Engineer: The surface this minibinder covers is the edge and face of a beta sheet, together with a neighbouring helix and nearby loops. It belongs to a Lactobacillales protein containing a HicB-like antitoxin domain.

The target sequence is: MVLYYAIFNPEGPQFNVSFPDLPELFTSGKNMTDALHMAKDALEGYLLWLEDENEPFPPTSEYDEISLSKGDLLIPIEANLEVARLKENTKMIKKTLTIPNYVNALAEKEGINFSQTLTEVLKEKLQIR

The starting binder, 77 residues long, is: MEREDREKMTPEEKKLAKRVANEVFRESDENGGDLQHWIAYGAEVDGDDLTLFFMAKDDHGWHPTHITLSEEEILAQ

A model of the two together, with the target as the first chain:
Amino acid sequence: MVLYYAIFNPEGPQFNVSFPDLPELFTSGKNMTDALHMAKDALEGYLLWLEDENEPFPPTSEYDEISLSKGDLLIPIEANLEVARLKENTKMIKKTLTIPNYVNALAEKEGINFSQTLTEVLKEKLQIR
Amino acid sequence: MEREDREKMTPEEKKLAKRVANEVFRESDENGGDLQHWIAYGAEVDGDDLTLFFMAKDDHGWHPTHITLSEEEILAQ
Repeated sequence: MVLYYAIFNPEGPQFNVSFPDLPELFTSGKNMTDALHMAKDALEGYLLWLEDENEPFPPTSEYDEISLSKGDLLIPIEANLEVARLKENTKMIKKTLTIPNYVNALAEKEGINFSQTLTEVLKEKLQIR
Repeated sequence: MEREDREKMTPEEKKLAKRVANEVFRESDENGGDLQHWIAYGAEVDGDDLTLFFMAKDDHGWHPTHITLSEEEILAQ
């Protein structure tokens, strides 16, 4: 787990995103939730790129070492490189599972997608998006 | 020359790269594009023109790209 601060510069409903300790990295988001997602994805992609190039990670500044312009937000962004590296592999796998018969019958009656449901719950329990 | 040995961007070139990136993100969003992130990694002056080099991220991965600005474009905003 690695943490870098991002600066969110609001421009209407959108945010321009930059990183003081990673001055080459830029992204943006359509709203706050999108900007948080984009900042994390950009940070993880940038750090994986540094790993692939055998470059060291720049040191992180503390929050009180960063100067903000009027109206900007300082947002801590946490990178999970182990998860980010695994996500580059989009291969689907098969799992054989056993569930109670009545649960299966009700789920089939409701038209529930078993694979999609399992994936969503696992992502939630693992706290990944 | 190696990627690690590429010329460092000046502070002014980095500021310009940030402004250019923000404009490109806005335009991509307005046009329904899929541009997600940019990494500025270099700049080159050729006469009155400045070329900024980026690694651009979209749904297909990271790709090299560049933006060339005339002297007029550099001074105008």

How should I read the comparisons between its variants?

Analyst: The structures and effects on binding all come from a prediction model, so treat them as plausible estimates, since none is measured. Each design makes an edit to the incumbent, the best design so far, and is compared with it.

Engineer: What happens with F25I, in the binder's second helix?

Analyst: That design comes out behind in the prediction. The binder's Phe25 lies across target Phe26, Thr27 and Ser28. With isoleucine, the model cannot place the binder reliably, so there are no new contacts to read. A short, branched side chain may cover that strand less well than a broad ring. Phe25 stays.

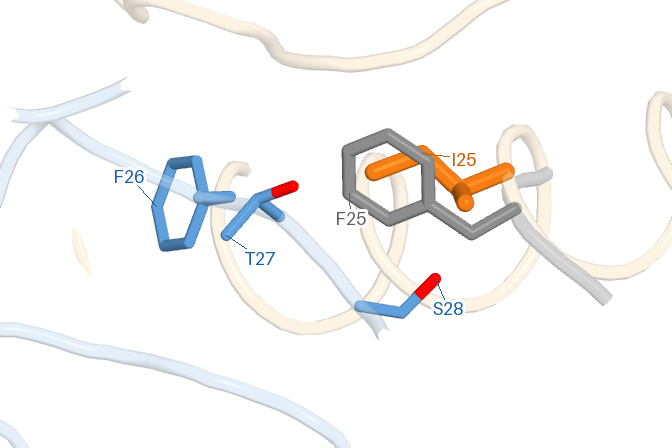
F25I beside target Phe26, Thr27 and Ser28, with the old side chain in gray, the new one in orange and target residues in blue. Throughout, dashed lines are the polar contacts of just the one model drawn; the text goes by what most predictions agree on, which may be fewer bonds.

Engineer: And D29I, a turn further along that helix?

Analyst: The modelled interface improves greatly, and this becomes the incumbent. The binder's Asp29 hydrogen-bonds to target Gln14 and forms a salt bridge with target Lys30. Ile29 trades those bonds for packing against the same residues, while binder Trp62 loses touch with target Gly45. Glutamine and lysine have hydrocarbon stretches beneath their polar tips, which plausibly suit a nonpolar neighbour.

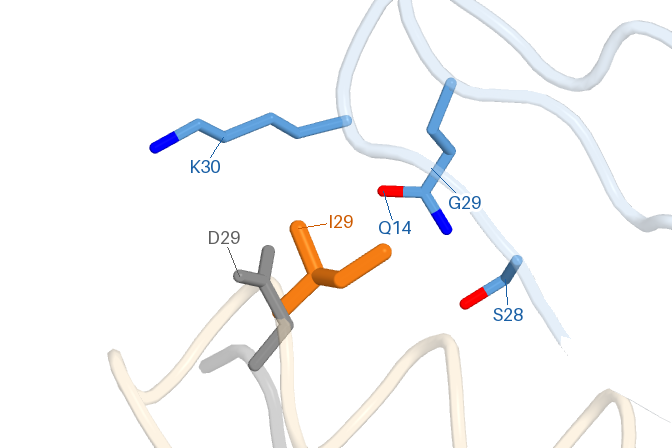
D29I with target Gln14, Ser28, Gly29 and Lys30.

Engineer: K18E reverses a charge earlier in the same helix. What follows?

Analyst: It is predicted to be neutral, so Lys18 remains. Lysine and glutamate both rest against target Phe26, which suggests that this contact uses the carbon chain and is indifferent to the charge.

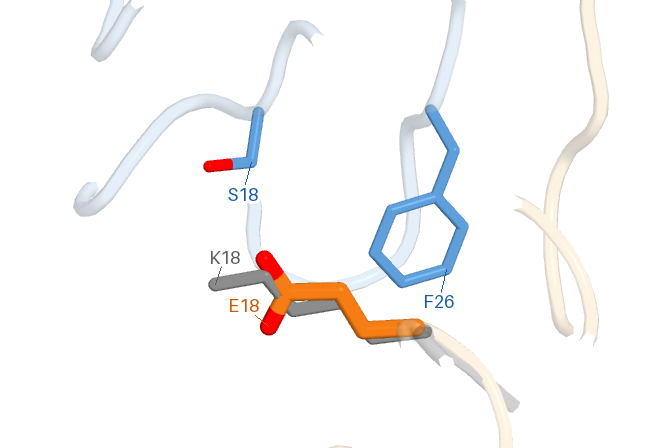
K18E with target Ser18 and Phe26.

Engineer: How does I39A, in the binder's first strand, fare?

Analyst: By the model, it is far less likely to bind, and Ile39 is kept. The isoleucine reaches target Glu24, Leu25, Tyr46 and Trp49, whereas alanine touches only Tyr46. Elsewhere, binder Met1 leaves target Trp49 and binder Trp62 returns to target Gly45. The likely cost is a largely hydrophobic recess that a methyl group cannot fill.

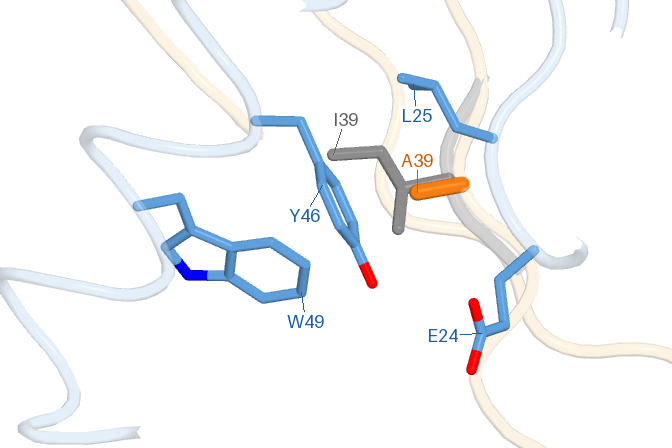
I39A among target Glu24, Leu25, Tyr46 and Trp49.

Engineer: What about R3K, in the first helix?

Analyst: The prediction is about level, and the incumbent stands. The binder's Arg3 lies against target Glu55 and forms a salt bridge with it. Lys3 keeps the contact without the bridge, so that pairing seems to contribute little.

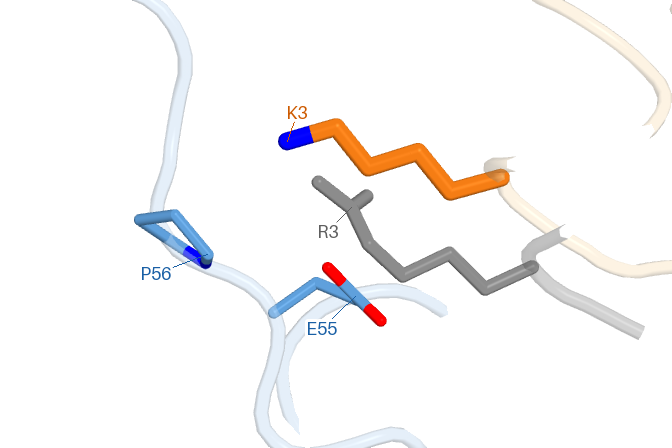
R3K near target Glu55 and Pro56.

Engineer: Back in the first strand, what does W38M do?

Analyst: It is predicted to stabilize the complex and is carried forward with D29I. The binder's Trp38 and Met38 make the same backbone hydrogen bond with the backbone of target Phe26, as paired strands do. The other change is that binder Ile39 no longer reaches target Trp49. These contacts do not explain the gain.

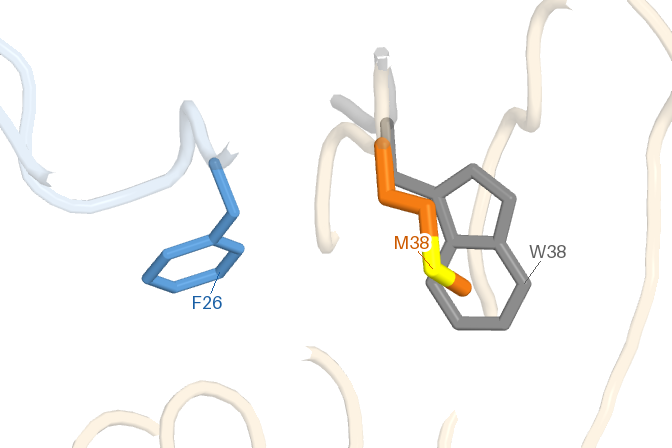
W38M next to target Phe26.

Engineer: R6K exchanges one basic residue for another in the first helix. What is the result?

Analyst: The design is about as likely to bind, by the model, and is not adopted. The binder's Arg6 leans on target Trp49, while Lys6 finds no lasting partner. That particular contact appears dispensable.

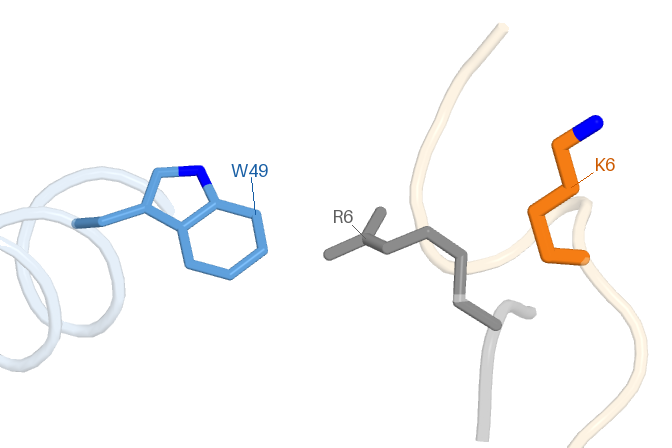
R6K with target Trp49.

Engineer: How does A21Y, in the second helix, compare?

Analyst: The modelled interface deteriorates, so Ala21 stays. The alanine sits against target Phe26. Tyrosine keeps that contact, extends to target Thr27 and hydrogen-bonds to the backbone and side chain of target Ser28. Binder Arg3 and Arg6 also engage target Glu55, and binder Ala17 meets target Phe26. However, binder Asn22 comes away from target Asn16, and binder Phe25 from target Phe26 and Thr27. The new ring may displace packing worth more than all it adds.

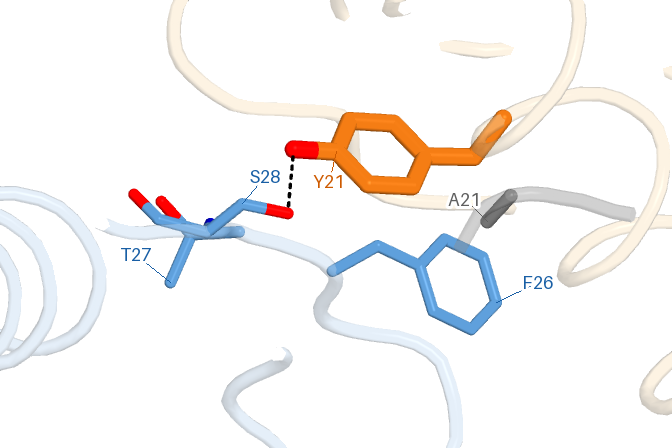
A21Y beside target Phe26, Thr27 and Ser28.

Engineer: And H60N, in a binder loop?

Analyst: The predicted effect is neutral, leaving the incumbent in place. Neither histidine nor asparagine holds a consistent contact with the target there.

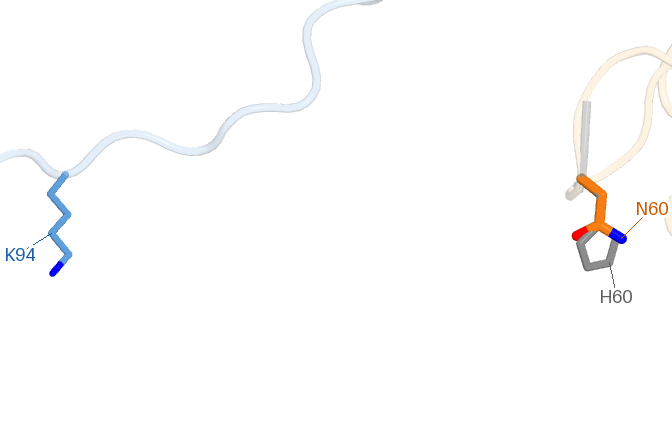
H60N with target Lys94.

Engineer: What does A21Q do in the second helix?

Analyst: It is predicted to be strongly deleterious and is dropped. The binder's Gln21 touches target Phe26 just as alanine does, so the contacts alone do not account for this. Perhaps a polar amide is poorly satisfied in a tight space against a ring. Size cannot be the whole reason, because the larger tyrosine costs less.

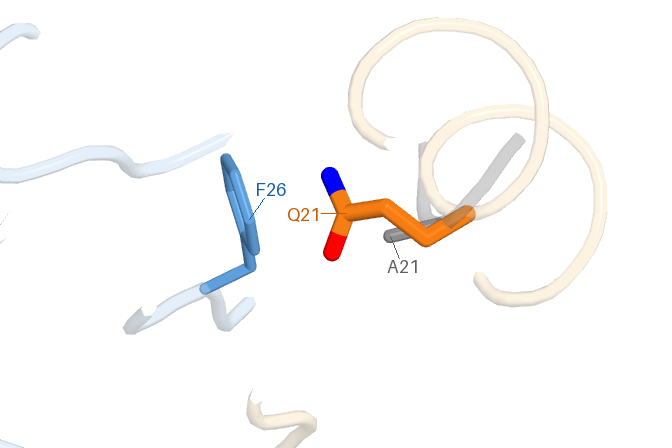
A21Q next to target Phe26.

Engineer: What about R26T, also in that helix?

Analyst: It comes out roughly even in the prediction, and Arg26 is retained. The arginine's salt bridge with target Glu11 gives way to a threonine hydrogen bond with target Gln14, and binder Ile39 picks up target Leu25. The gains may offset the loss.

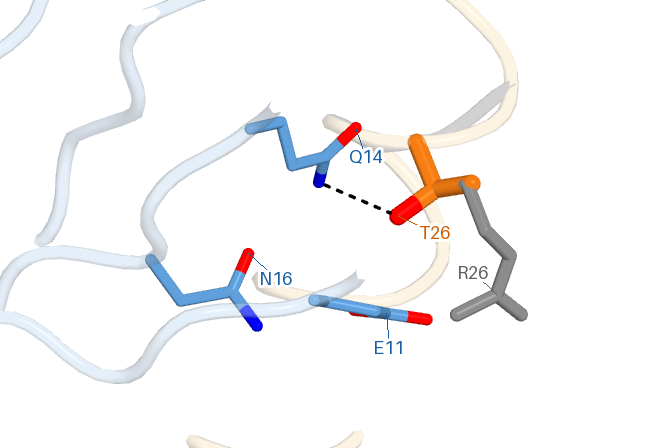
R26T with target Glu11, Gln14 and Asn16.

Engineer: R3Y puts an aromatic ring in the first helix. How does it fare?

Analyst: The modelled interface is neither better nor worse, so the edit is left out. In the current incumbent, binder Arg3 only grazes target Glu55. Tyr3 settles against target Trp49 instead, with no evident advantage.

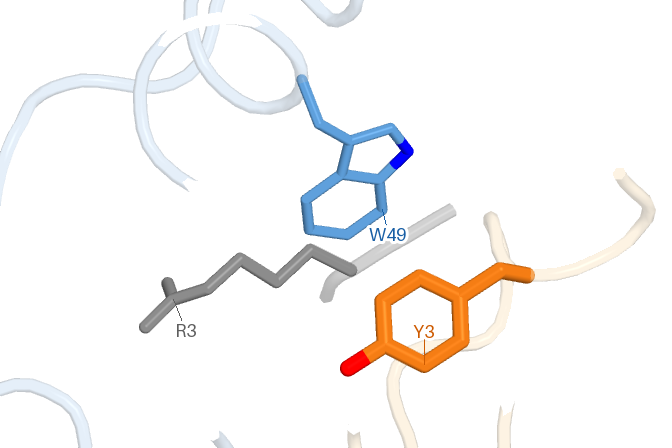
R3Y near target Trp49, with the old binder laid onto the new pose.

Engineer: And Q36R, in the first strand?

Analyst: This is predicted to be neutral, and Gln36 stays. Both binder residues hydrogen-bond through their backbone to target Thr27 and touch the target's Met38. Arginine adds a salt bridge with target Asp41, while binder Arg6 gains contact with target Glu24. The bridge may only just repay the cost of taking water away from its charges.

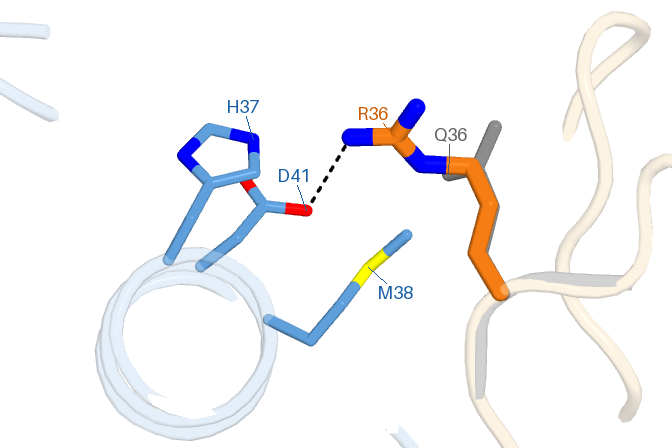
Q36R with the target's His37, Met38 and Asp41.

Engineer: Returning to the loop, what comes of H60K?

Analyst: Predicted binding is essentially unchanged, as is the incumbent. Like histidine, Lys60 has no stable partner on the target. Binder Arg3 gains a salt bridge with target Glu55 and binder Arg6 meets target Glu24, without apparent benefit.

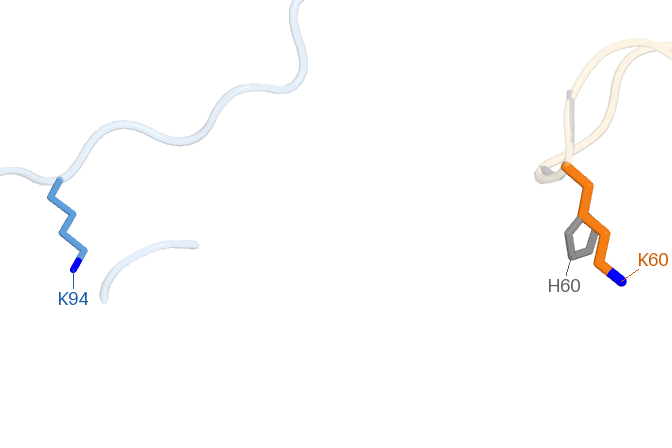
H60K with target Lys94.

Engineer: How about A40H, in the first strand?

Analyst: It is predicted to destabilize the complex, so Ala40 is kept. The backbone pairing with target Glu24 survives, but the binder shifts. Its Asn22 and Met38 gain packing with target Phe26, and its Ile39 with target Trp49. Meanwhile its Met1, Lys18 and Asn22 lose target Trp49, Phe26 and Asn16, respectively. The bulkier side chain may force a less favorable seating.

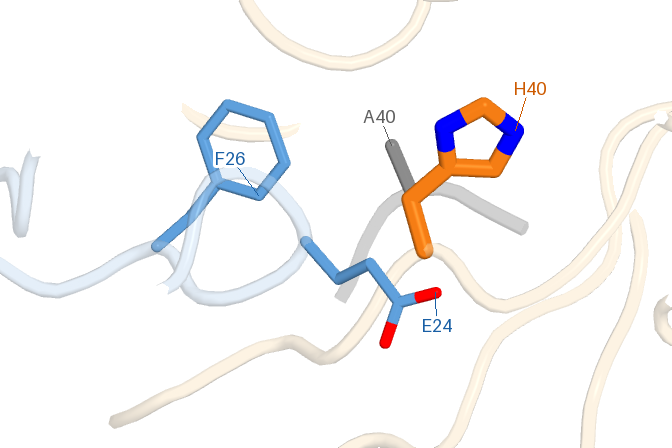
A40H beside target Glu24 and Phe26.

Engineer: E4K reverses a charge in the first helix. What happens?

Analyst: The prediction is close to a tie, and Glu4 remains. Neither side chain keeps a contact with the target here, which may be why the sign of the charge matters so little.

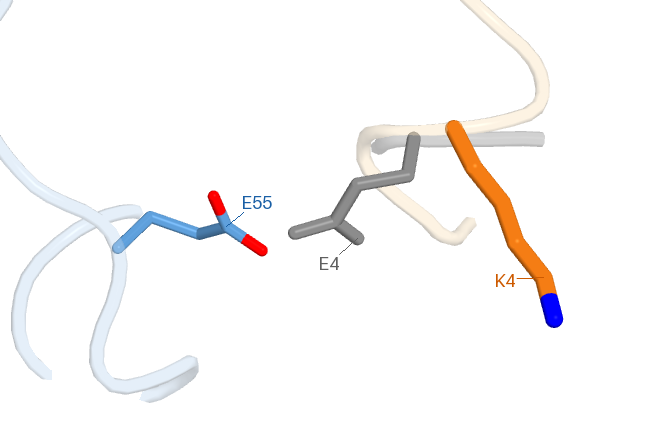
E4K with target Glu55.

Engineer: And E7Q, a turn along?

Analyst: By the model, binding is no more or less likely, and the incumbent holds. The edit removes a charge from a binder position that does not steadily engage the target before or after.

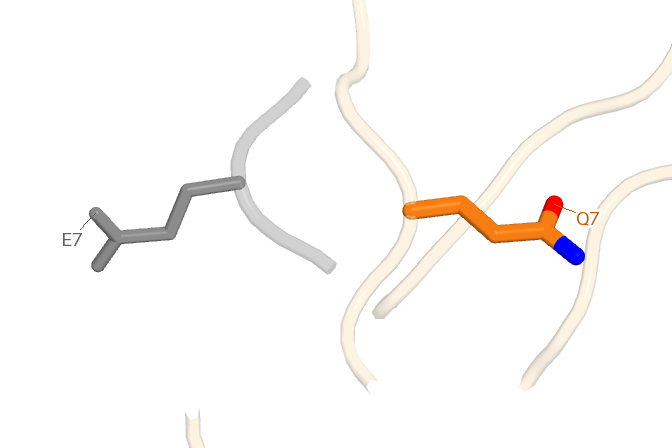
E7Q with the old binder laid onto the new pose and no target residue close enough to draw.

Engineer: What does R6Y do in that same helix?

Analyst: It comes out ahead in the prediction and joins the incumbent. The binder's Arg6 lies against target Trp49, whereas Tyr6 rests on target Pro23 and Glu24. The binder changes position, and its Arg3 reaches target Pro58. Aromatic rings often stack well on proline, which could explain the gain, though the repositioning may contribute too.

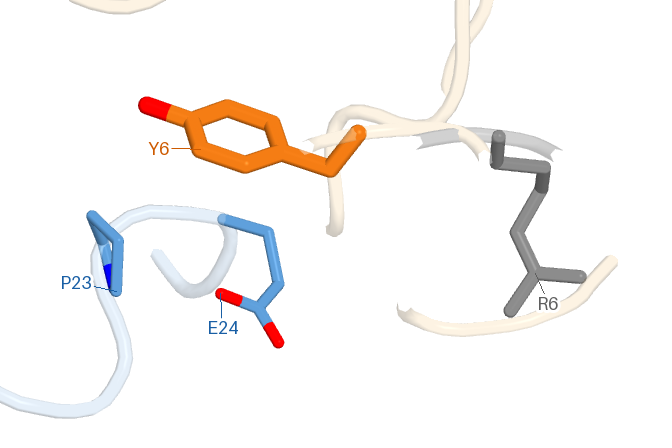
R6Y near target Pro23 and Glu24, with the old binder laid onto the new pose.

Engineer: What about K57R, in the second strand?

Analyst: It is predicted to be neutral and is not taken up. The binder's Lys57 forms a salt bridge with target Asp41, while Arg57 has no persistent contact, so this bridge also looks expendable.

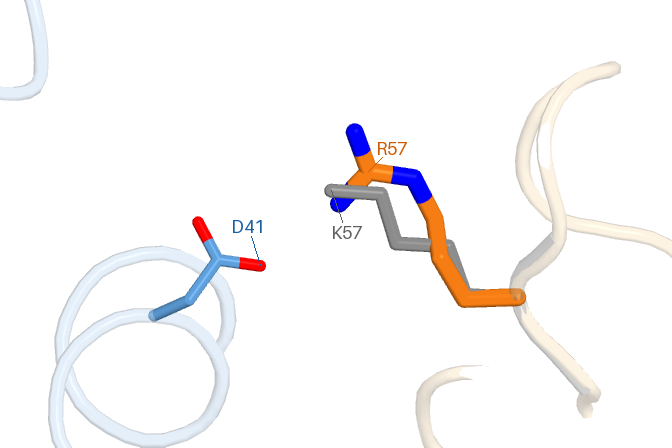
K57R with target Asp41, the old binder laid onto the new pose.

Engineer: Which design ranks highest overall?

Analyst: The one carrying D29I, W38M and R6Y. It comes out far ahead of the start in the prediction, and its interface is modelled with confidence.

Its sequence is: MEREDYEKMTPEEKKLAKRVANEVFRESIENGGDLQHMIAYGAEVDGDDLTLFFMAKDDHGWHPTHITLSEEEILAQ

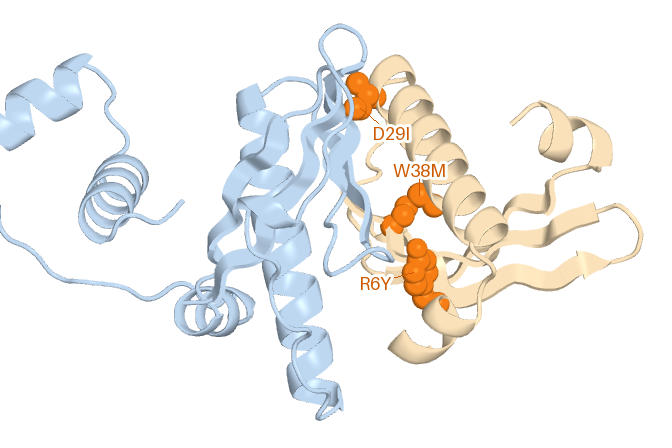
The whole final complex, with the target in pale blue, the binder in pale orange and the side chains that differ from the start as orange spheres.

Engineer: So what does this target want from a binder?

Analyst: The predictions favor a paired strand surrounded by close nonpolar packing. Binder positions 36, 38 and 40 make backbone hydrogen bonds to target Thr27, Phe26 and Glu24, with methionine preferred over tryptophan at 38. Binder His37 hydrogen-bonds to target Thr27 and Asp41, though no edit tests its importance.

For the binder's side chains, the model prefers a substantial hydrophobic residue such as isoleucine at 39, facing target Leu25 and Tyr46, and phenylalanine at 25, across the target strand. It also favors isoleucine at 29, against target Gln14 and Lys30, and tyrosine at 6, against target Pro23.

The predictions argue against shrinking binder Ile39, exchanging the ring of Phe25 for isoleucine, or enlarging Ala21 and Ala40, even when a larger residue brings new contacts. Adding or removing salt bridges generally changes little, so they favor attending to shape and packing before charge.